# Substitutions in a nanobody against a Gallaecimonas surface antigen domain-containing protein

The target was a surface antigen domain-containing protein from Gallaecimonas, possibly a single domain of it.

Target sequence: MQPKTMTPQNQAICAQSLALTKALQRLASQGVQILAAETGNTRPVITVLRPGKKLACEAVSVSCRANGRLTNKKVARYGGCLVQWQEERA

Starting nanobody, numbered sequentially along the chain: QVQLVQSGGGLVQAGGSLRLSCAASVRLSSLLFMGWYRQAPGKQRELVADISRNGGTGYADSGKGRFTISRDNAKNTVYLQMNRLKPEDTAVYYCHAVTLEDLSNAAWGQGTQVTVSS

In silico complex, binder last:
């Protein structure tokens, strides 16, 4: 075994992949439609179409203005990951 | 181009306490999450605690009940109070901040060594 050959960044990405896989499986089993998933140098980010009620209650709102319209993104902690989705504000 | 400047850390005996600080170059309200990761030699970097834009806190099990994250919006600074420190808490502690625009990447502080002697 080559315990020192993996760089710290590769170790971090590999660890994120494990958490991501578990979170994706749980979300899928709950019927949540998953649109995308990614890793980086922090927590994995999962994009979903629509969260379940429990996840929606834990969300942090992100509002921004573009071209005079308010758009709203929600982000919640979930199983070592972040889950995001879009909500439309009328 | 969020810049994070850490202070605190150092050497402490087991059972002792330390307070870490992390000052941001932007208002904290412009950040979605801010908090700390740590990395001990030979181990993966792990989340310790974070605080959301709305003030909601999250803690890893390893420090739950011993560590408290808080913020001072006027000073653009987040604090990690670490009590009842154990040798297993020895690590480099990195402040991080996540912006609204790039959840997959964070700004990182320079790191500070925390060493807990038995």
């Amino acid at each position: 075994m080559q315990p020192k050959t993996m760089t710290p960044q590769n170790q971090a990405i590999c660890a994120q992949s494990l958490a991501l896989t578990k979170a994706l499986q749980r979300l899928a089993s709950q019927g949540v439609q998953i649109l995308a998933a990614e890793t980086g140098n922090t927590r994995p980010v999962i994009t979903v179409l629509r969260p379940g009620k429990k996840l929606a209650c834990e969300a942090v709102s992100v509002s921004c203005r573009a071209n005079g319209r308010l758009t709203n993104k929600k982000v919640a902690r979930y199983g070592g990951c972040l889950v995001q989705w879009q909500e439309e504000r009328a | 181009q969020v810049q994070l400047v850490q202070s605190g850390g150092g050497l402490v005996q087991a059972g002792g306490s330390l307070r870490l600080s992390c000052a941001a170059s932007v208002r904290l309200s412009s950040l979605l999450f801010m908090g700390w990761y740590r990395q001990a030699p030979g181990k993966q970097r792990e989340l310790v605690a974070d605080i959301s834009r709305n003030g909601g806190t999250g803690y890893a099990d390893s420090g739950k009940g011993r560590f408290t994250i808080s913020r001072d919006n006027a000073k653009n600074t987040v604090y990690l109070q670490m009590n009842r420190l154990k040798p297993e808490d020895t690590a480099v502690y990195y402040c991080h901040a996540v912006t609204l625009e790039d959840l997959s990447n964070a700004a990182w502080g320079q790191g500070t060594q925390v060493t807990v002697s038995s």

All structures and effects on binding were computed from a model of the interface, and none was measured.

## Asp50Thr + Asn54Ser + Gly56Ala

In the binder's CDR2, Asp50 formed salt bridges with target Arg43 and Arg77, Asn54 lay against target Val60, and the Gly56 backbone hydrogen-bonded to Arg77. The mutant was a severe downgrade in predicted binding, and the starting design remained the incumbent. No reliable complex emerged. Losing the charge that paired with both arginines was a plausible cause, although the substitutions were not separated.

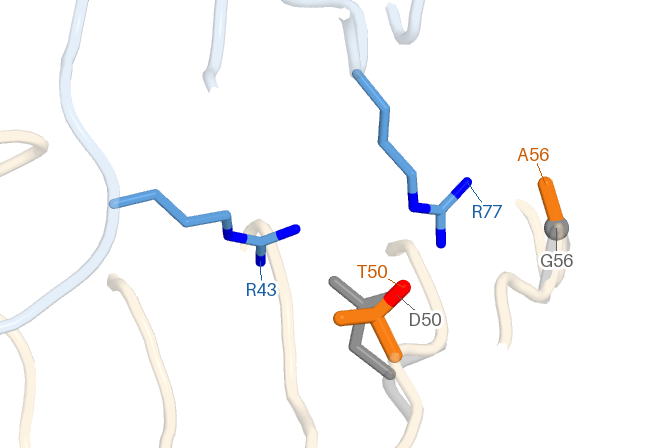
Asp50Thr and Gly56Ala overlaid on the earlier pose near target Arg43 and Arg77, with old side chains gray, new ones orange and target residues blue. In every panel, a dashed line is a polar contact in that particular model; a bond that most other predictions lack is treated as absent in the text.

## Leu100Pro + Ser104Ala

In CDR3, Leu100 touched target Val62 and made a backbone hydrogen bond to target Lys73. Ser104 hydrogen-bonded to target Glu38 and paired backbones with target Asn41. The mutant was predicted to bind better and became the incumbent. Pro100 only grazed Leu100's partners, but Ala104 still rested on Glu38 and paired backbones with both Asn41 and target Thr42. The serine hydroxyl thus appeared dispensable, and proline may have stiffened the loop.

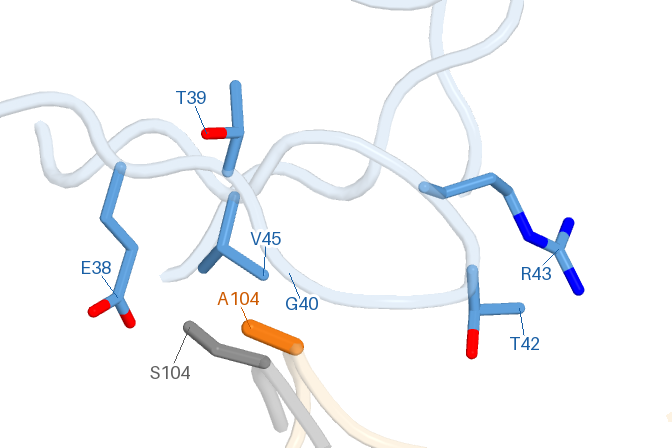
Ser104Ala beside target Glu38, Thr42, Arg43 and Val45.

## Asp50Ser + Gly56Glu + Ala104Tyr

Binder Asp50 and Gly56 held target Arg77, Asp50 also bridged to target Arg43, and Ala104 sat against target Glu38. Modelled binding fell far below the incumbent's, and the complex could not be placed with confidence. A glutamate at 56 evidently did not rescue the loss of Asp50, and tyrosine may also have crowded the backbone pairing at 104.

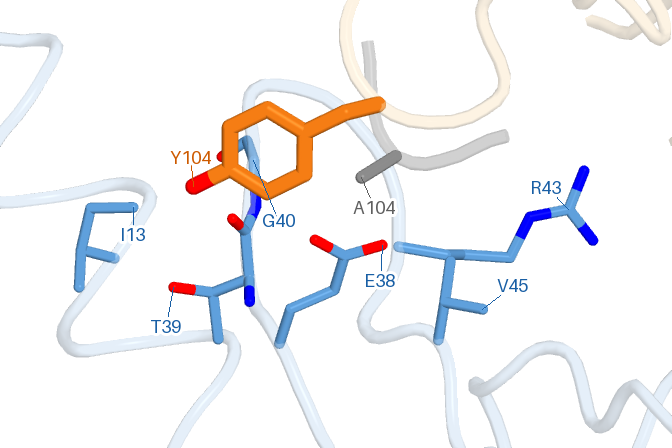
Ala104Tyr overlaid on the earlier pose near target Glu38, Arg43 and Val45.

## Gly58Ile + Ala104Glu

Binder Gly58, in CDR2, scarcely reached target Arg77, while Ala104 adjoined target Glu38. With these substitutions, the target was predicted to be engaged less well than by the incumbent. Ile58 packed against Arg77 and Glu104 reached target Val45, but the backbone bond to target Thr42 disappeared. Glu104 also brought a negative charge close to Glu38, and repulsion probably outweighed the added packing.

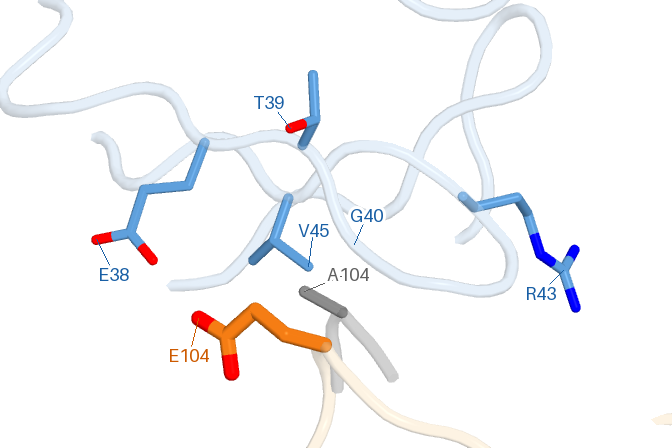
Ala104Glu beside target Glu38, Arg43 and Val45.

## Ser52Leu + Thr57Ala

Both CDR2 residues were marginal contacts, Ser52 with target Val60 and Arg77, and Thr57 with Arg77. The pair was neutral for predicted binding and was not retained. Leu52 filled in against both target residues, while Ala57 stayed peripheral. Losses elsewhere, including binder Leu32's contact with target Val62, may have offset the gain.

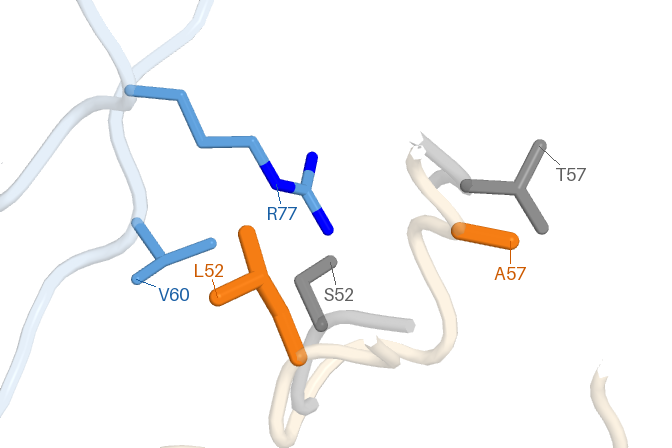
Ser52Leu and Thr57Ala beside target Val60 and Arg77.

## Phe33Asp + Asp50Gln

Phe33, in the binder's CDR1, lay against target Arg77 and Leu82, and Asp50 paired with target Arg43 and Arg77. The prediction was far worse than for the incumbent, with no dependable binding geometry. Moving the acid to 33 probably placed a charge against hydrophobic Leu82, while neutral glutamine could not form the salt bridges.

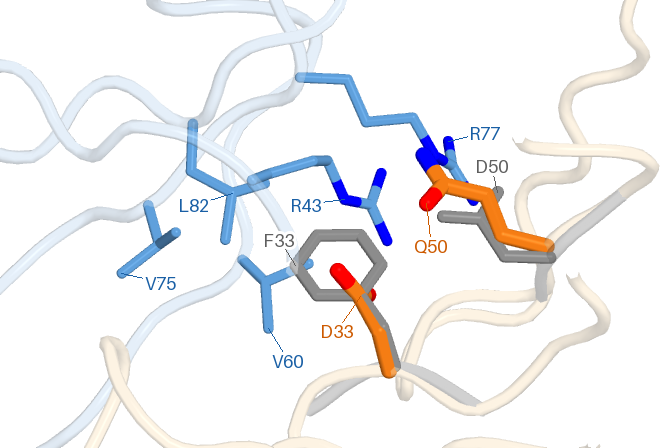
Phe33Asp and Asp50Gln overlaid on the earlier pose near target Arg43, Arg77 and Leu82.

## Gly58Asp + Ala104Pro + Ala106Gly

Binder Gly58 skirted target Arg77. In CDR3, Ala104 and Ala106 made backbone hydrogen bonds to target Asn41 and Thr42, and Ala106 also leaned on Thr42. Computed binding dropped steeply, and the model settled on no convincing arrangement. Proline lacks an amide hydrogen and glycine loosens a chain, so either could have disrupted this bonding. The effect of Asp58 remained unresolved.

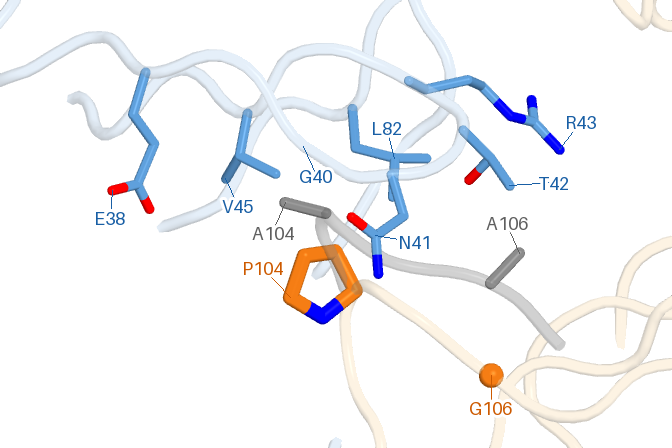
Ala104Pro and Ala106Gly near target Glu38, Asn41 and Thr42.

## Phe33Leu + Ser52Phe

Binder Phe33 covered target Arg77 and Leu82, whereas Ser52 hardly met target Val60 or Arg77. This mutant was modelled as engaging the target better and replaced the incumbent. Leu33 kept the Leu82 contact, Phe52 packed against Val60 and Arg77, and binder Arg53 reached target Val62. Because enlarging 52 had earlier brought no gain alongside Phe33, the smaller residue at 33 may have made room for it.

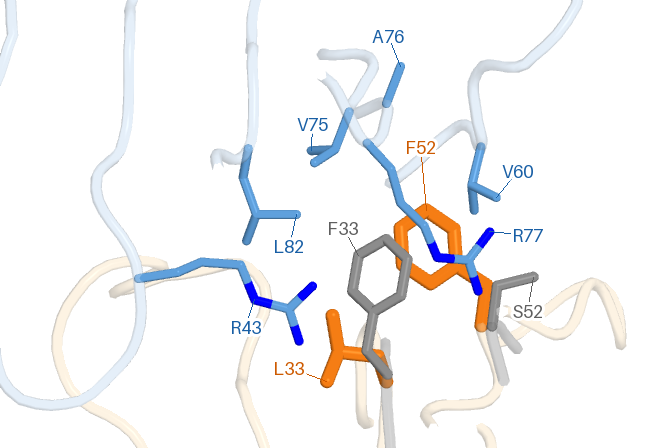
Phe33Leu and Ser52Phe beside target Val60, Arg77 and Leu82.

## Leu32Ile + Ala106Thr

Leu32, in CDR1, contacted target Val75, and binder Ala106 bonded through its backbone to target Asn41 while resting on Thr42. The pair was a predicted downgrade and was discarded. Ile32 added target Val62, and Thr106 preserved alanine's contacts. Framework Arg45 lost a hydrogen bond to the Asn41 backbone, but the contacts offered no clear explanation.

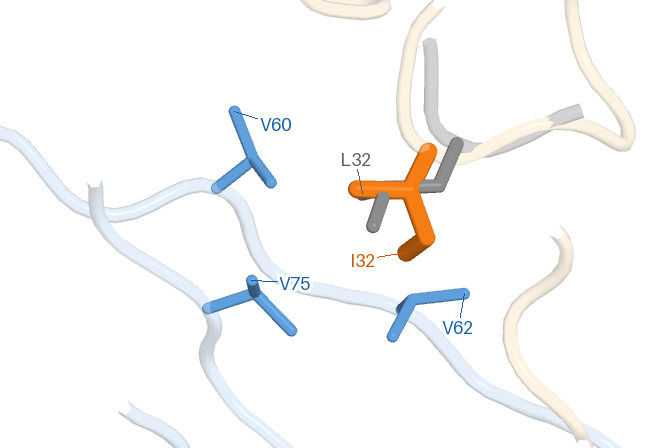
Leu32Ile beside target Val60, Val62 and Val75.

## Leu33Phe + Thr57Val

Binder Leu33 sat against target Leu82, and Thr57 only brushed target Arg77. The computed comparison favored the incumbent. The restored Phe33 touched target Arg43 as well as Leu82, Val57 remained marginal, and binder Arg53 left target Val62. Rings at both 33 and 52 may have been too bulky, although Val57 could have contributed.

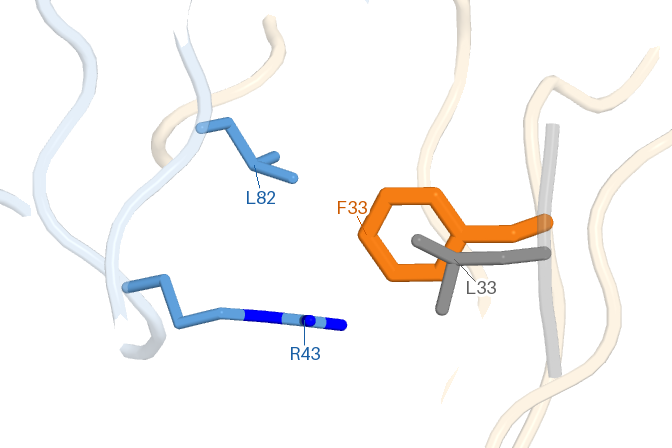
Leu33Phe beside target Arg43 and Leu82.

## Phe52Asn + Pro100Glu

Binder Phe52 spanned target Val60 and Arg77, while Pro100 touched target Val62 and hydrogen-bonded through its backbone to target Lys73. Predicted binding declined, so the incumbent stood. Asn52 kept only Val60, and Glu100 kept Val62 without any bond to Lys73. Polar side chains probably suited these valine surfaces poorly.

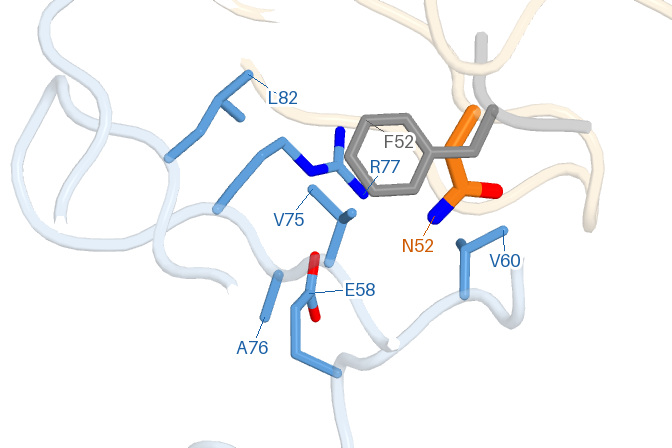
Phe52Asn near target Val60, Val75 and Arg77.

## Phe52Leu + Arg53Ile + Gly58Ala

In CDR2, Phe52 lay across target Val60 and Arg77, Arg53 touched target Val62 and hydrogen-bonded to the target's Ser61 backbone, and Gly58 was barely within reach of Arg77. Predicted engagement improved, and the mutant became the incumbent. Leu52 preserved both contacts, Ile53 settled on Val60, and Ala58 met Arg77. Binder Tyr37 and His96 gained hydrogen bonds to the target's Thr42 backbone and Arg43, respectively. Compact aliphatic groups may have let the whole face seat better, although no single substitution could be credited.

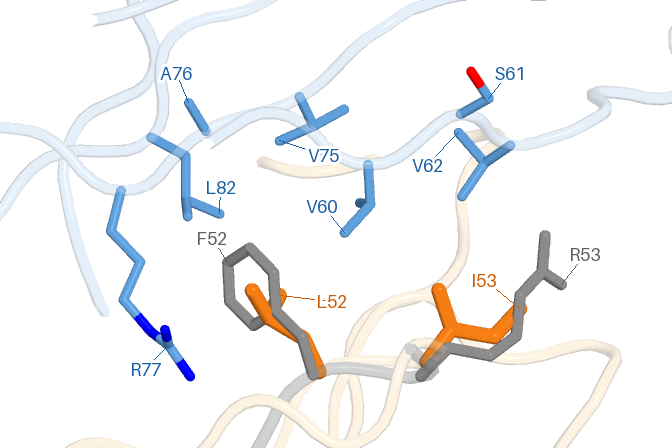
Phe52Leu and Arg53Ile beside target Val60, Ser61, Val62 and Arg77.

## Leu32Thr + Leu33Ile

The two CDR1 leucines contacted target Val75 and Leu82, respectively. The substitutions were a neutral change in predicted binding and were not carried forward. Both contacts survived, and Thr32 also reached target Val62. Gains and losses around target Asn41 and Thr42 appeared to balance, suggesting some tolerance for branched side chains here.

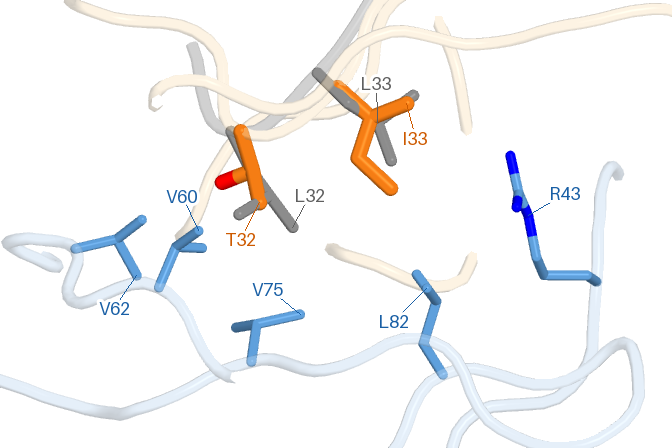
Leu32Thr and Leu33Ile near target Val62, Val75 and Leu82.

## Ile53Gln + Asn54His + Leu103Lys

Binder Ile53 and Asn54 rested on target Val60, while Leu103, in CDR3, nestled among target Val45, Val75, Leu82 and Gln84. The mutant was computed to be far worse than the incumbent. Gln53 shifted to target Val62 and the Ser63 backbone, and His54 stayed on Val60. Lys103 lost all of leucine's contacts and merely grazed target Glu38. Vacating that largely hydrophobic patch, where burying a charge would be costly, was the likeliest cause.

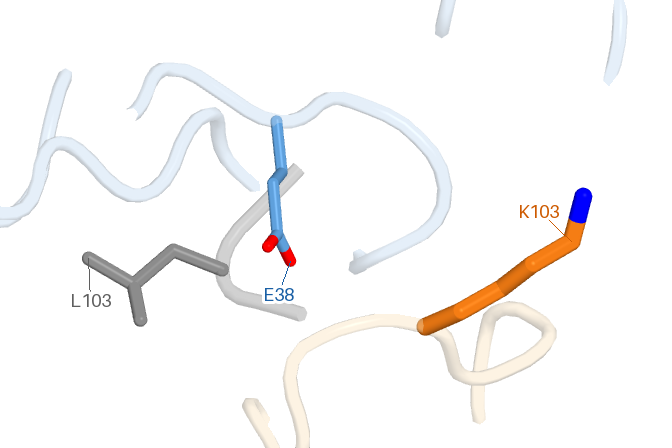
Leu103Lys near target Glu38, with the earlier binder overlaid on the mutant's pose.

## Leu52Ser + Ala58Gly + Pro100Leu

Binder Leu52 and Ala58 flanked target Arg77, with Leu52 also on target Val60. Pro100 touched target Val62 and Cys64 and bonded through its backbone to target Lys73. Restoring the starting residues lowered modelled binding sharply. Ser52 and Gly58 made only faint contact, Leu100 kept just Val62, and binder Ile53 left Val60. Thinner packing in both loops probably accounted for the drop.

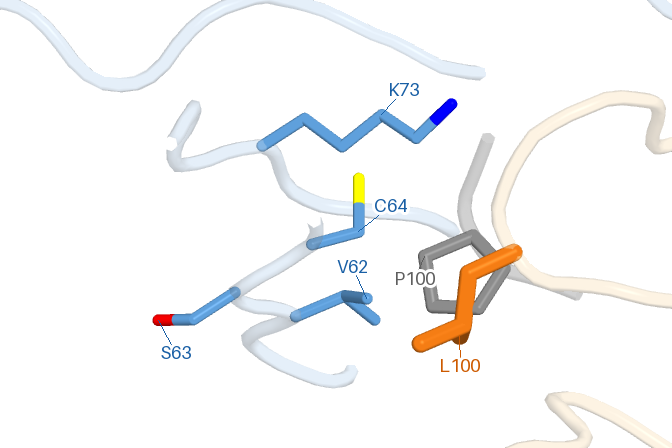
Pro100Leu beside target Val62, Cys64 and Lys73.

## Leu33Met + Glu101Gln

Binder Leu33 touched target Leu82, and Glu101, in CDR3, lay against target Cys64 and hydrogen-bonded to the target's Arg65 backbone. The mutant was predicted to engage the target about as well as the incumbent, which was kept. Met33 exchanged Leu82 for target Arg43, and Gln101 retained Cys64 without the hydrogen bond. Neither that bond nor the charge at 101 appeared essential.

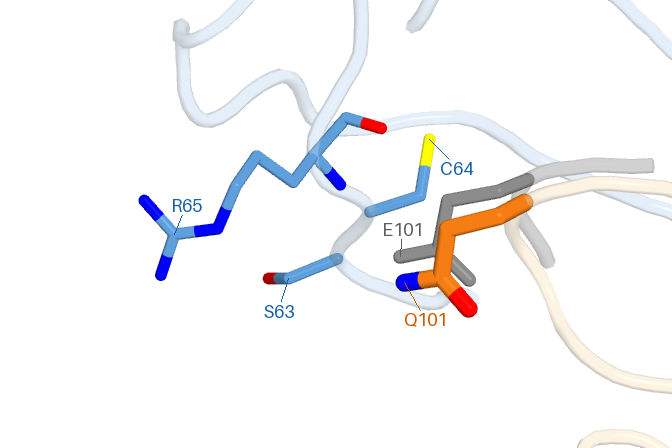
Glu101Gln beside target Ser63, Cys64 and Arg65.

## The final design

The best design carried Phe33Leu + Ser52Leu + Arg53Ile + Gly58Ala + Leu100Pro + Ser104Ala. Its interface was modelled with confidence, and its predicted binding far exceeded that of the starting nanobody.

Final sequence: QVQLVQSGGGLVQAGGSLRLSCAASVRLSSLLLMGWYRQAPGKQRELVADILINGGTAYADSGKGRFTISRDNAKNTVYLQMNRLKPEDTAVYYCHAVTPEDLANAAWGQGTQVTVSS

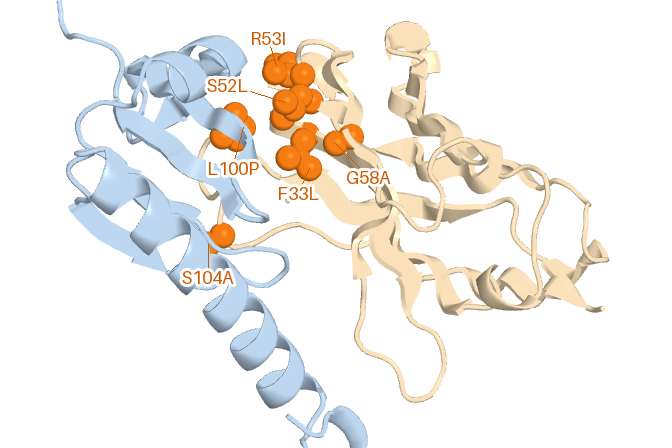
The final complex, with the target pale blue, the binder pale orange and side chains differing from the start as orange spheres.

## What the predictions favored

The predictions favored a charged anchor and a hydrophobic one: binder Asp50 between target Arg43 and Arg77, and binder Leu103 against target Val45, Val75 and Leu82. Every mutant that replaced either fared far worse, although always alongside other substitutions.

Around these anchors, the target was best matched by moderately sized nonpolar binder residues: Leu33 on Leu82, Leu52 and Ile53 on Val60, Ala58 on Arg77, and Pro100 on Val62 and Cys64. Alanines at binder positions 104 and 106 suited backbone bonding to the target's Asn41 loop, and the Gly56 backbone bonded to Arg77. Binder positions 32 and 101 appeared more permissive.

The predictions argued against neutralizing binder position 50, charging 33 or 103, placing small polar residues at 52, or pairing aromatic rings at 33 and 52. At 104, they disfavored mutants carrying a bulky ring, a proline or an acid facing target Glu38.